# Fitting a minibinder to a DUF2173 protein

How does a small protein cover an oily patch while also satisfying the polar groups beside it? Our target, a DUF2173 domain-containing protein from Halothiobacillus, poses both problems. Its helices offer aromatic and aliphatic side chains, a neighboring strand offers backbone hydrogen bonds, and between them runs a loop carrying both kinds of charge.

Target sequence: MIKQLKNIEGVLAVVVFSEGLNPEPMAVHGDMPIEEAKRLSRFANDYMRMLQGMVDQFAHFAPSTRWNPVDGWAVHGPMFSAYGWGNLACVVDNRKVNHNFIQEVRDAFVNM

Starting binder, 79 residues: SYSGYIEILDLRRPNKVSDDEFEEVLEAAKIIADMNGADVEYIELEDGSSLIIIYFDYDLVVRRSKDGVLKLEVFVPDN

Computed backbone of the complex, before any changes:
Amino acid sequence: MIKQLKNIEGVLAVVVFSEGLNPEPMAVHGDMPIEEAKRLSRFANDYMRMLQGMVDQFAHFAPSTRWNPVDGWAVHGPMFSAYGWGNLACVVDNRKVNHNFIQEVRDAFVNM
Amino acid sequence: SYSGYIEILDLRRPNKVSDDEFEEVLEAAKIIADMNGADVEYIELEDGSSLIIIYFDYDLVVRRSKDGVLKLEVFVPDN
């Protein structure tokens, strides 16, 4: 899966991080300084928890609609985006990401 | 005024909702907003999509595309 993600056009780095209150990078594939990987790991963990909480509230108050558990998230900046799933996150170059990026990510997760 | 935004990905399949189901989502958003002392806005866009916005310290956006696909987005302020 990590190799498959790293091979997707526009992906600059893939980070695997520990879970818990202070997530730490366990592996970094690509050119990313360790301090940036640490910040990404904390960001990914904190926002995943927040988003799951919001999804849980919508699932409670709107039960007729499908509010699946949060599969993943994306954060979009002006030049780069970060994508996360569980304890895994990657950084992509917005100028290099093609129309098939999300489908390629879905294929990586489905084949796990 | 936003430097970036966060969205939830449905990696298994698109989460499509009918108009009636989206009305239920709007009512849920109103309840969630009221519990937190936040305002809510409903907007229909020219491209056929609709937005529900909850105004926390950040903007929580529930978007329904013209094809009915539901997305949850968070817009954060600049740092």

The binder lays its first strand along the target's strand and its first helix over the target's F58 and F61. Every structure and binding effect we discuss comes from a computer prediction, with nothing measured. Each candidate makes substitutions in the binder and is compared with the baseline, the best design up to that point.

## The helix and the second strand

We begin with D34E, which ranks level with the baseline. Neither acid holds a steady contact with the target, so the longer side chain apparently has little to change. We keep the starting design.

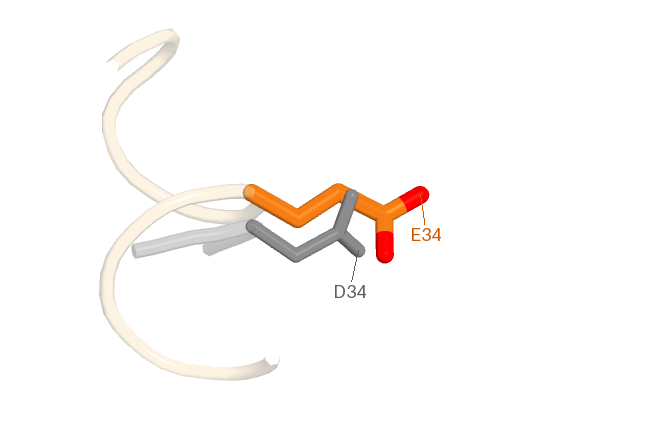
D34E, with no target residue near enough to draw; close-ups show old side chains in gray, new ones in orange and target residues in blue. Each close-up shows one of several predicted models, with close polar atoms joined by dashes; the discussion ignores those that don't recur across predictions.

N15I with K16Y also leaves the ranking unchanged. On the binder's second strand, N15 hydrogen-bonds to the backbone of target R66, whereas isoleucine rests against target W67 and N68. Position 16 only grazes R66 either way. The polar and nonpolar contacts may be an even trade, and neither substitution is kept.

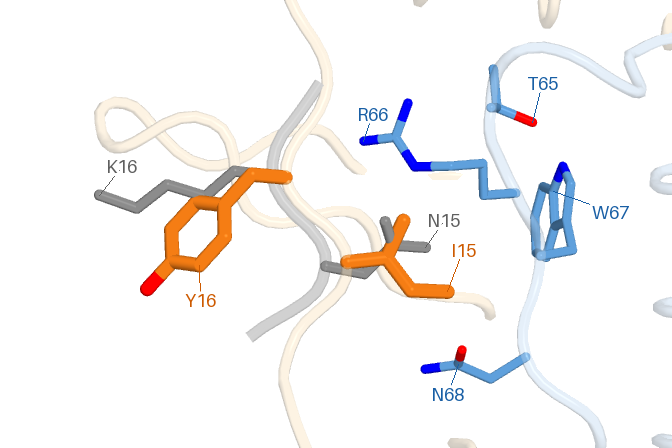
N15I and K16Y beside target T65, R66, W67 and N68.

## The first strand and its loop

The next candidate, I8A with D10N, outperforms the baseline in silico. Alanine still touches target L51 and V70, as isoleucine did. In the loop, D10 sits near the like charge of target D71; neutral asparagine removes that pairing and hydrogen-bonds to the backbone of target N68 and P69. Binder L9 also gains a backbone bond to D71. Relief of repulsion is plausible, but we cannot separate the two substitutions. Both enter the baseline.

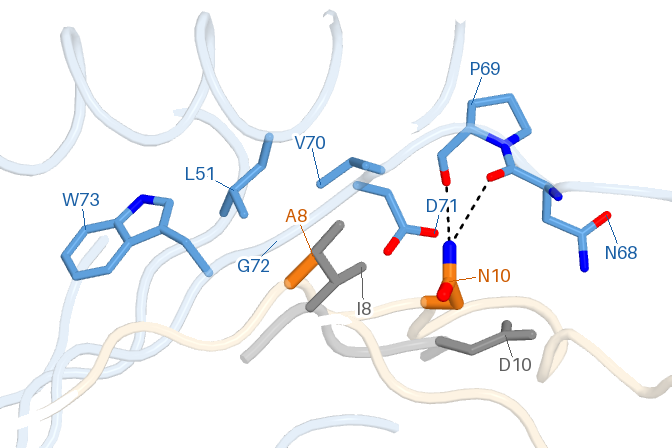
I8A and D10N near target L51 and the stretch from N68 to W73.

S3A with P14Y ranks lower. Position 3 hardly meets the target in either form. The backbone of P14 hydrogen-bonds to target N68, while tyrosine instead bonds to and leans on target R106. Binder N10 and R13 lose bonds to the target loop too, suggesting that proline helps hold the binder's loop in shape. We discard the pair.

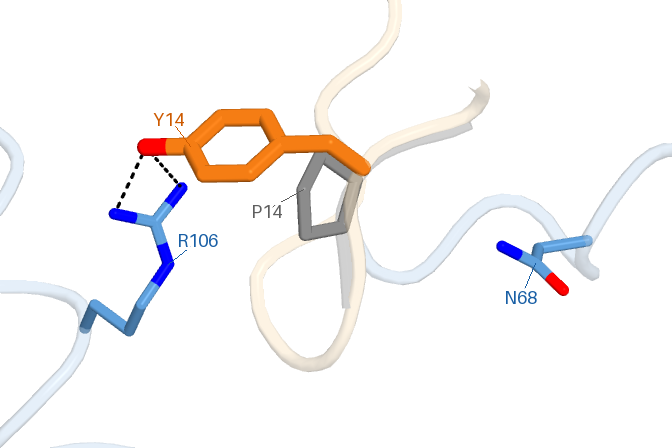
P14Y with target N68 and R106.

Combining N10V and L11M is computed to be unfavorable. Valine touches target N68, but its side chain cannot make asparagine's hydrogen bonds. L11 nestles among target D71, W85, R106 and F109, and methionine loses F109. Either loss could matter, and the baseline stands.

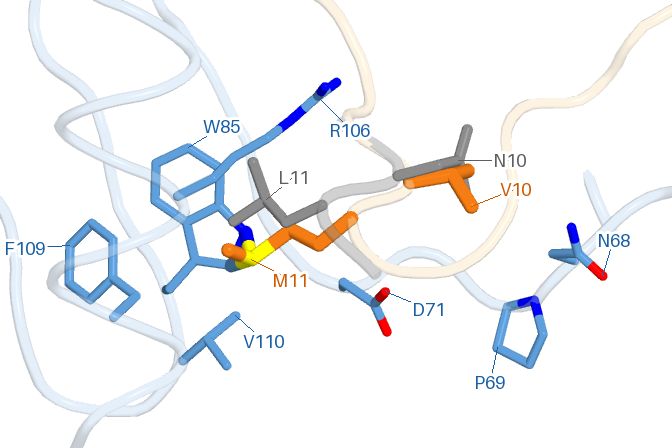
N10V and L11M among target N68, P69, D71, W85, R106, F109 and V110.

## Around the rim

N15I, now alone, makes no appreciable difference to the ranking. In this baseline N15 hydrogen-bonds to target N68; isoleucine exchanges that for contact with the target's W67 ring. The trade again looks even, and N15 stays.

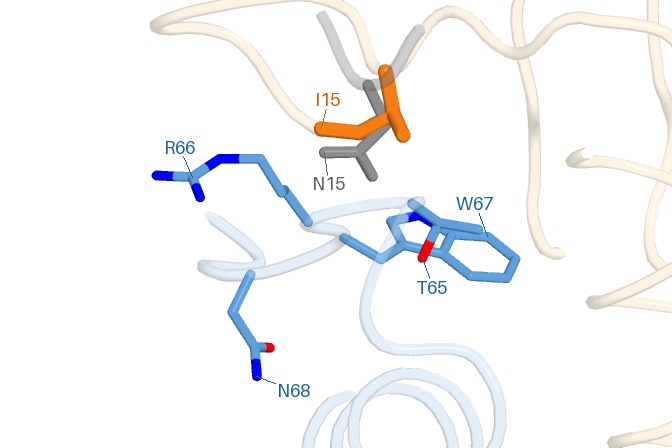
N15I alongside target residues T65 to N68.

With M35Q, we get another computed tie. Methionine on the binder's helix lies against target F61, which glutamine only brushes. That contact seems dispensable, though we leave the baseline as it is.

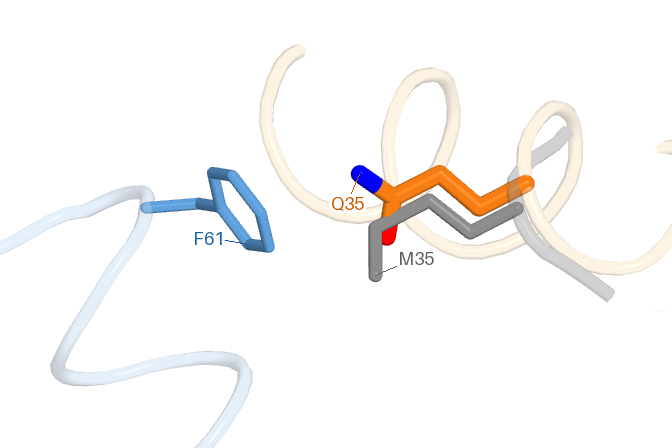
M35Q next to target F61.

## Along the paired strands

I6W together with L11N underperforms badly in silico. I6 fits against target Y47, L51 and V75; the bulkier tryptophan reaches F43 but loses L51. Asparagine at 11 gives up leucine's hydrophobic contacts and its backbone bond to target D71. Emptying that pocket is a likely cost, although the tryptophan may share the blame. Neither is retained.

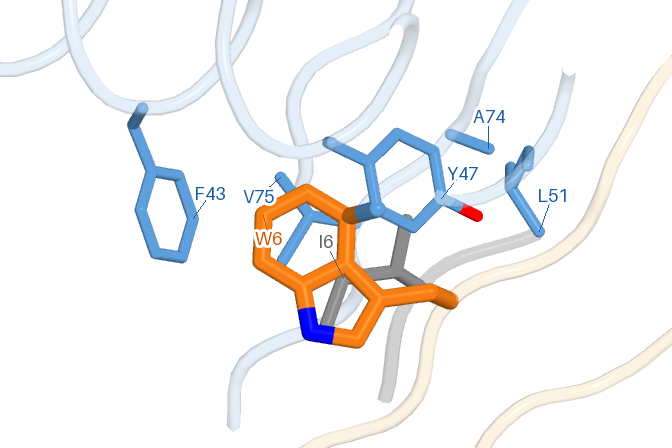
I6W among target F43, Y47, L51, A74 and V75.

G4H ranks higher. Glycine, with no side chain, only skims target H76. Histidine hydrogen-bonds to target Y47 and sets its ring against V75, so it seems to suit a spot that is part polar and part greasy. This single substitution earns the credit and joins the baseline.

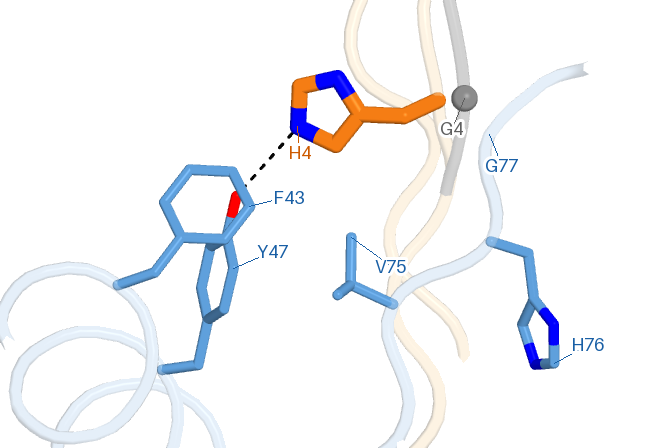
G4H with target F43, Y47, V75, H76 and G77.

Next, N15I paired with A38R is computed to be favorable. Isoleucine again trades the bonds to target N68 for contact with W67, which binder L72 now touches as well. Position 38, in a loop, has no stable target contact before or after. Since N15I alone was neutral on an earlier baseline, the contacts do not settle where the gain comes from. We carry both forward.

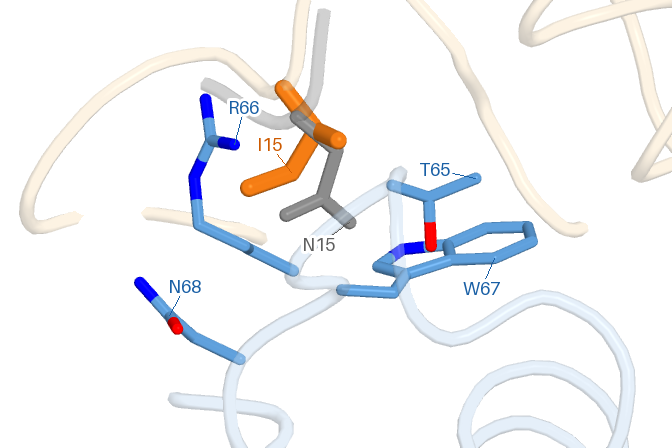
N15I against the target segment T65, R66, W67 and N68.

The candidate with Y5T and R13Y falls below this baseline. Threonine preserves the backbone pairing with target H76 but loses tyrosine's side-chain contact there. At 13, a hydrogen bond to the backbone of target R66 gives way to glancing contacts, and binder R12 loses its salt bridge to target D71. The cost could lie at either site, and we keep neither change.

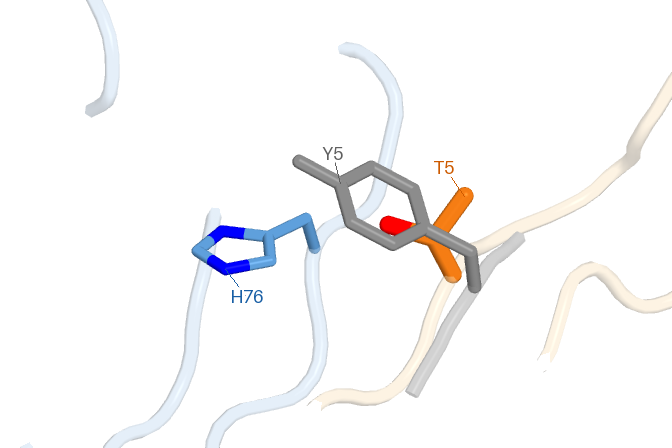
Y5T beside target H76.

## The helical face and the sheet's edges

E24D with V74I neither outperforms nor underperforms in silico. The shorter acid on the binder's helix keeps its hydrogen bond to target S64 but leaves A62. On the binder's last strand, isoleucine adds target L51 to the existing contact with M50. Both conservative changes seem tolerated, and neither is adopted.

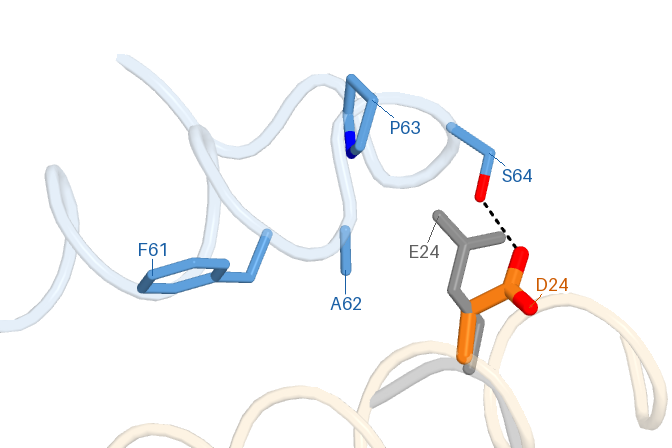
E24D near target F61, A62, P63 and S64.

H4A ranks lower. Alanine has no steady target contact, giving up both the bond to Y47 and the contact with V75. Together with the glycine comparison, this suggests that histidine's own interactions matter, beyond simply replacing a flexible residue. H4 stays.

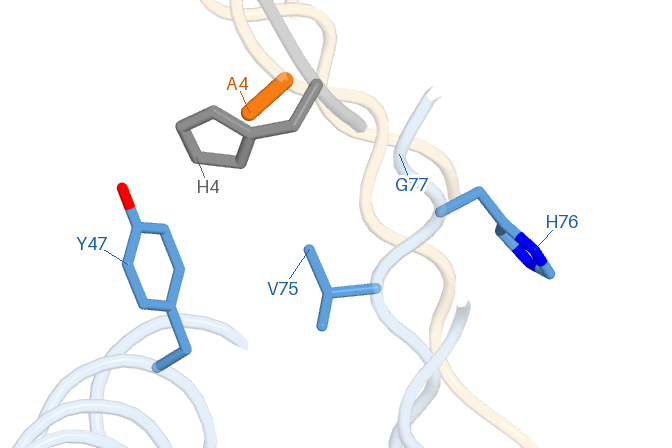
H4A with target Y47, V75, H76 and G77.

P14L plus A29R is computed to be strongly unfavorable. The prediction cannot place this binder reliably, so we have no new contacts to read. In the baseline, P14 only grazes target R106, while A29 sits against target F58. A long, charged arginine may not fit there, though losing proline could also disturb the loop. We set both aside.

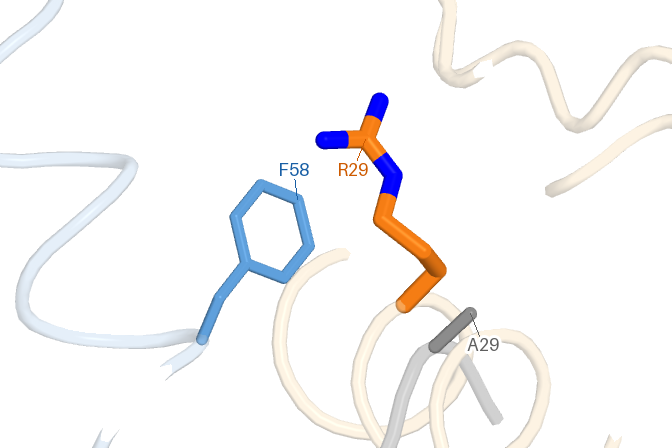
A29R and target F58.

## The charged loop and the aromatic patch

L9R with N10K ranks far below the baseline. Arginine keeps the strand pairing but loses leucine's contact with target A74 and brings positive charge near target R106. Lysine bonds to the backbone of target P69, replacing N10's present bonds to W67 and R106. Binder R12's salt bridge to target D71 also disappears. Repulsion and a disturbed loop are both reasonable explanations, and the pair is dropped.

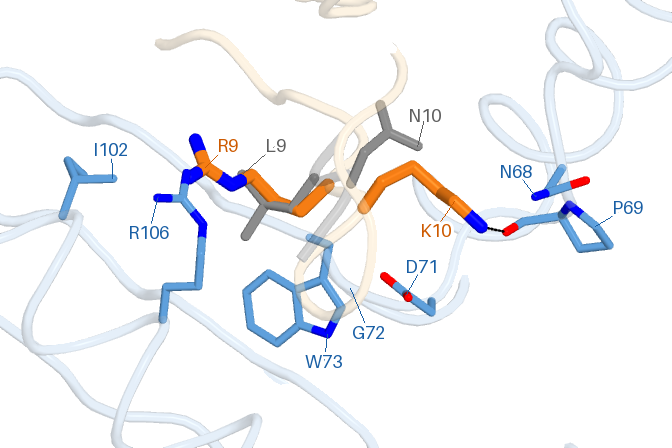
L9R and N10K amid target N68, P69, D71, G72, W73, I102 and R106.

I32V with V62I underperforms by a wide margin in silico. On the binder's helix, valine still meets target Q57 and F61 but no longer reaches F58, and binder V25 loses F58 too. On the binder's sheet, position 62 keeps its contacts with target F58 and W67. The fit around F58 appears sensitive to a single methyl group, whether removed at 32 or added at 62. The baseline holds.

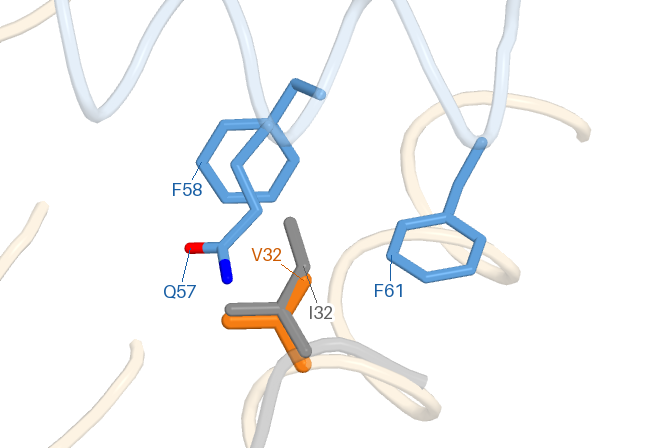
I32V facing target Q57, F58 and F61.

## What this target wants

Our best design carries G4H, I8A, D10N, N15I and A38R. It ranks far higher than the start, and its interface is predicted with confidence.

Best binder sequence: SYSHYIEALNLRRPIKVSDDEFEEVLEAAKIIADMNGRDVEYIELEDGSSLIIIYFDYDLVVRRSKDGVLKLEVFVPDN

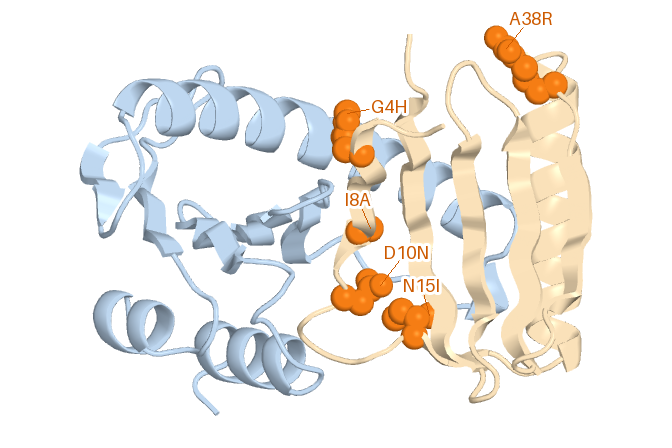
The whole final complex, with the target pale blue, the binder pale orange and side chains that differ from the start shown as orange spheres.

The predictions favor a binder strand that pairs through residues 5, 7 and 9 with the target backbone from D71 to H76. Along it, histidine at 4 has the clearest support, reaching target Y47 and V75, with isoleucine at 6 and alanine at 8 against target L51. In the following loop, they favor neutral, hydrogen-bonding asparagine at 10, leucine at 11 against target W85 and F109, and arginine at 12 opposite target D71.

The other anchor is hydrophobic: binder V25, A28, A29, I32, L60 and V62 surround target F58, while I15, L70 and L72 meet target W67. Binder positions 24, 34, 35 and 74 appear tolerant of the changes tried.

The warnings come mostly from paired substitutions, so they are tentative. The predictions argue against charge at binder positions 9 and 10, a small polar residue at 11, bulk at 6 or 29, replacing P14, and disturbing the close fit around the target's F58.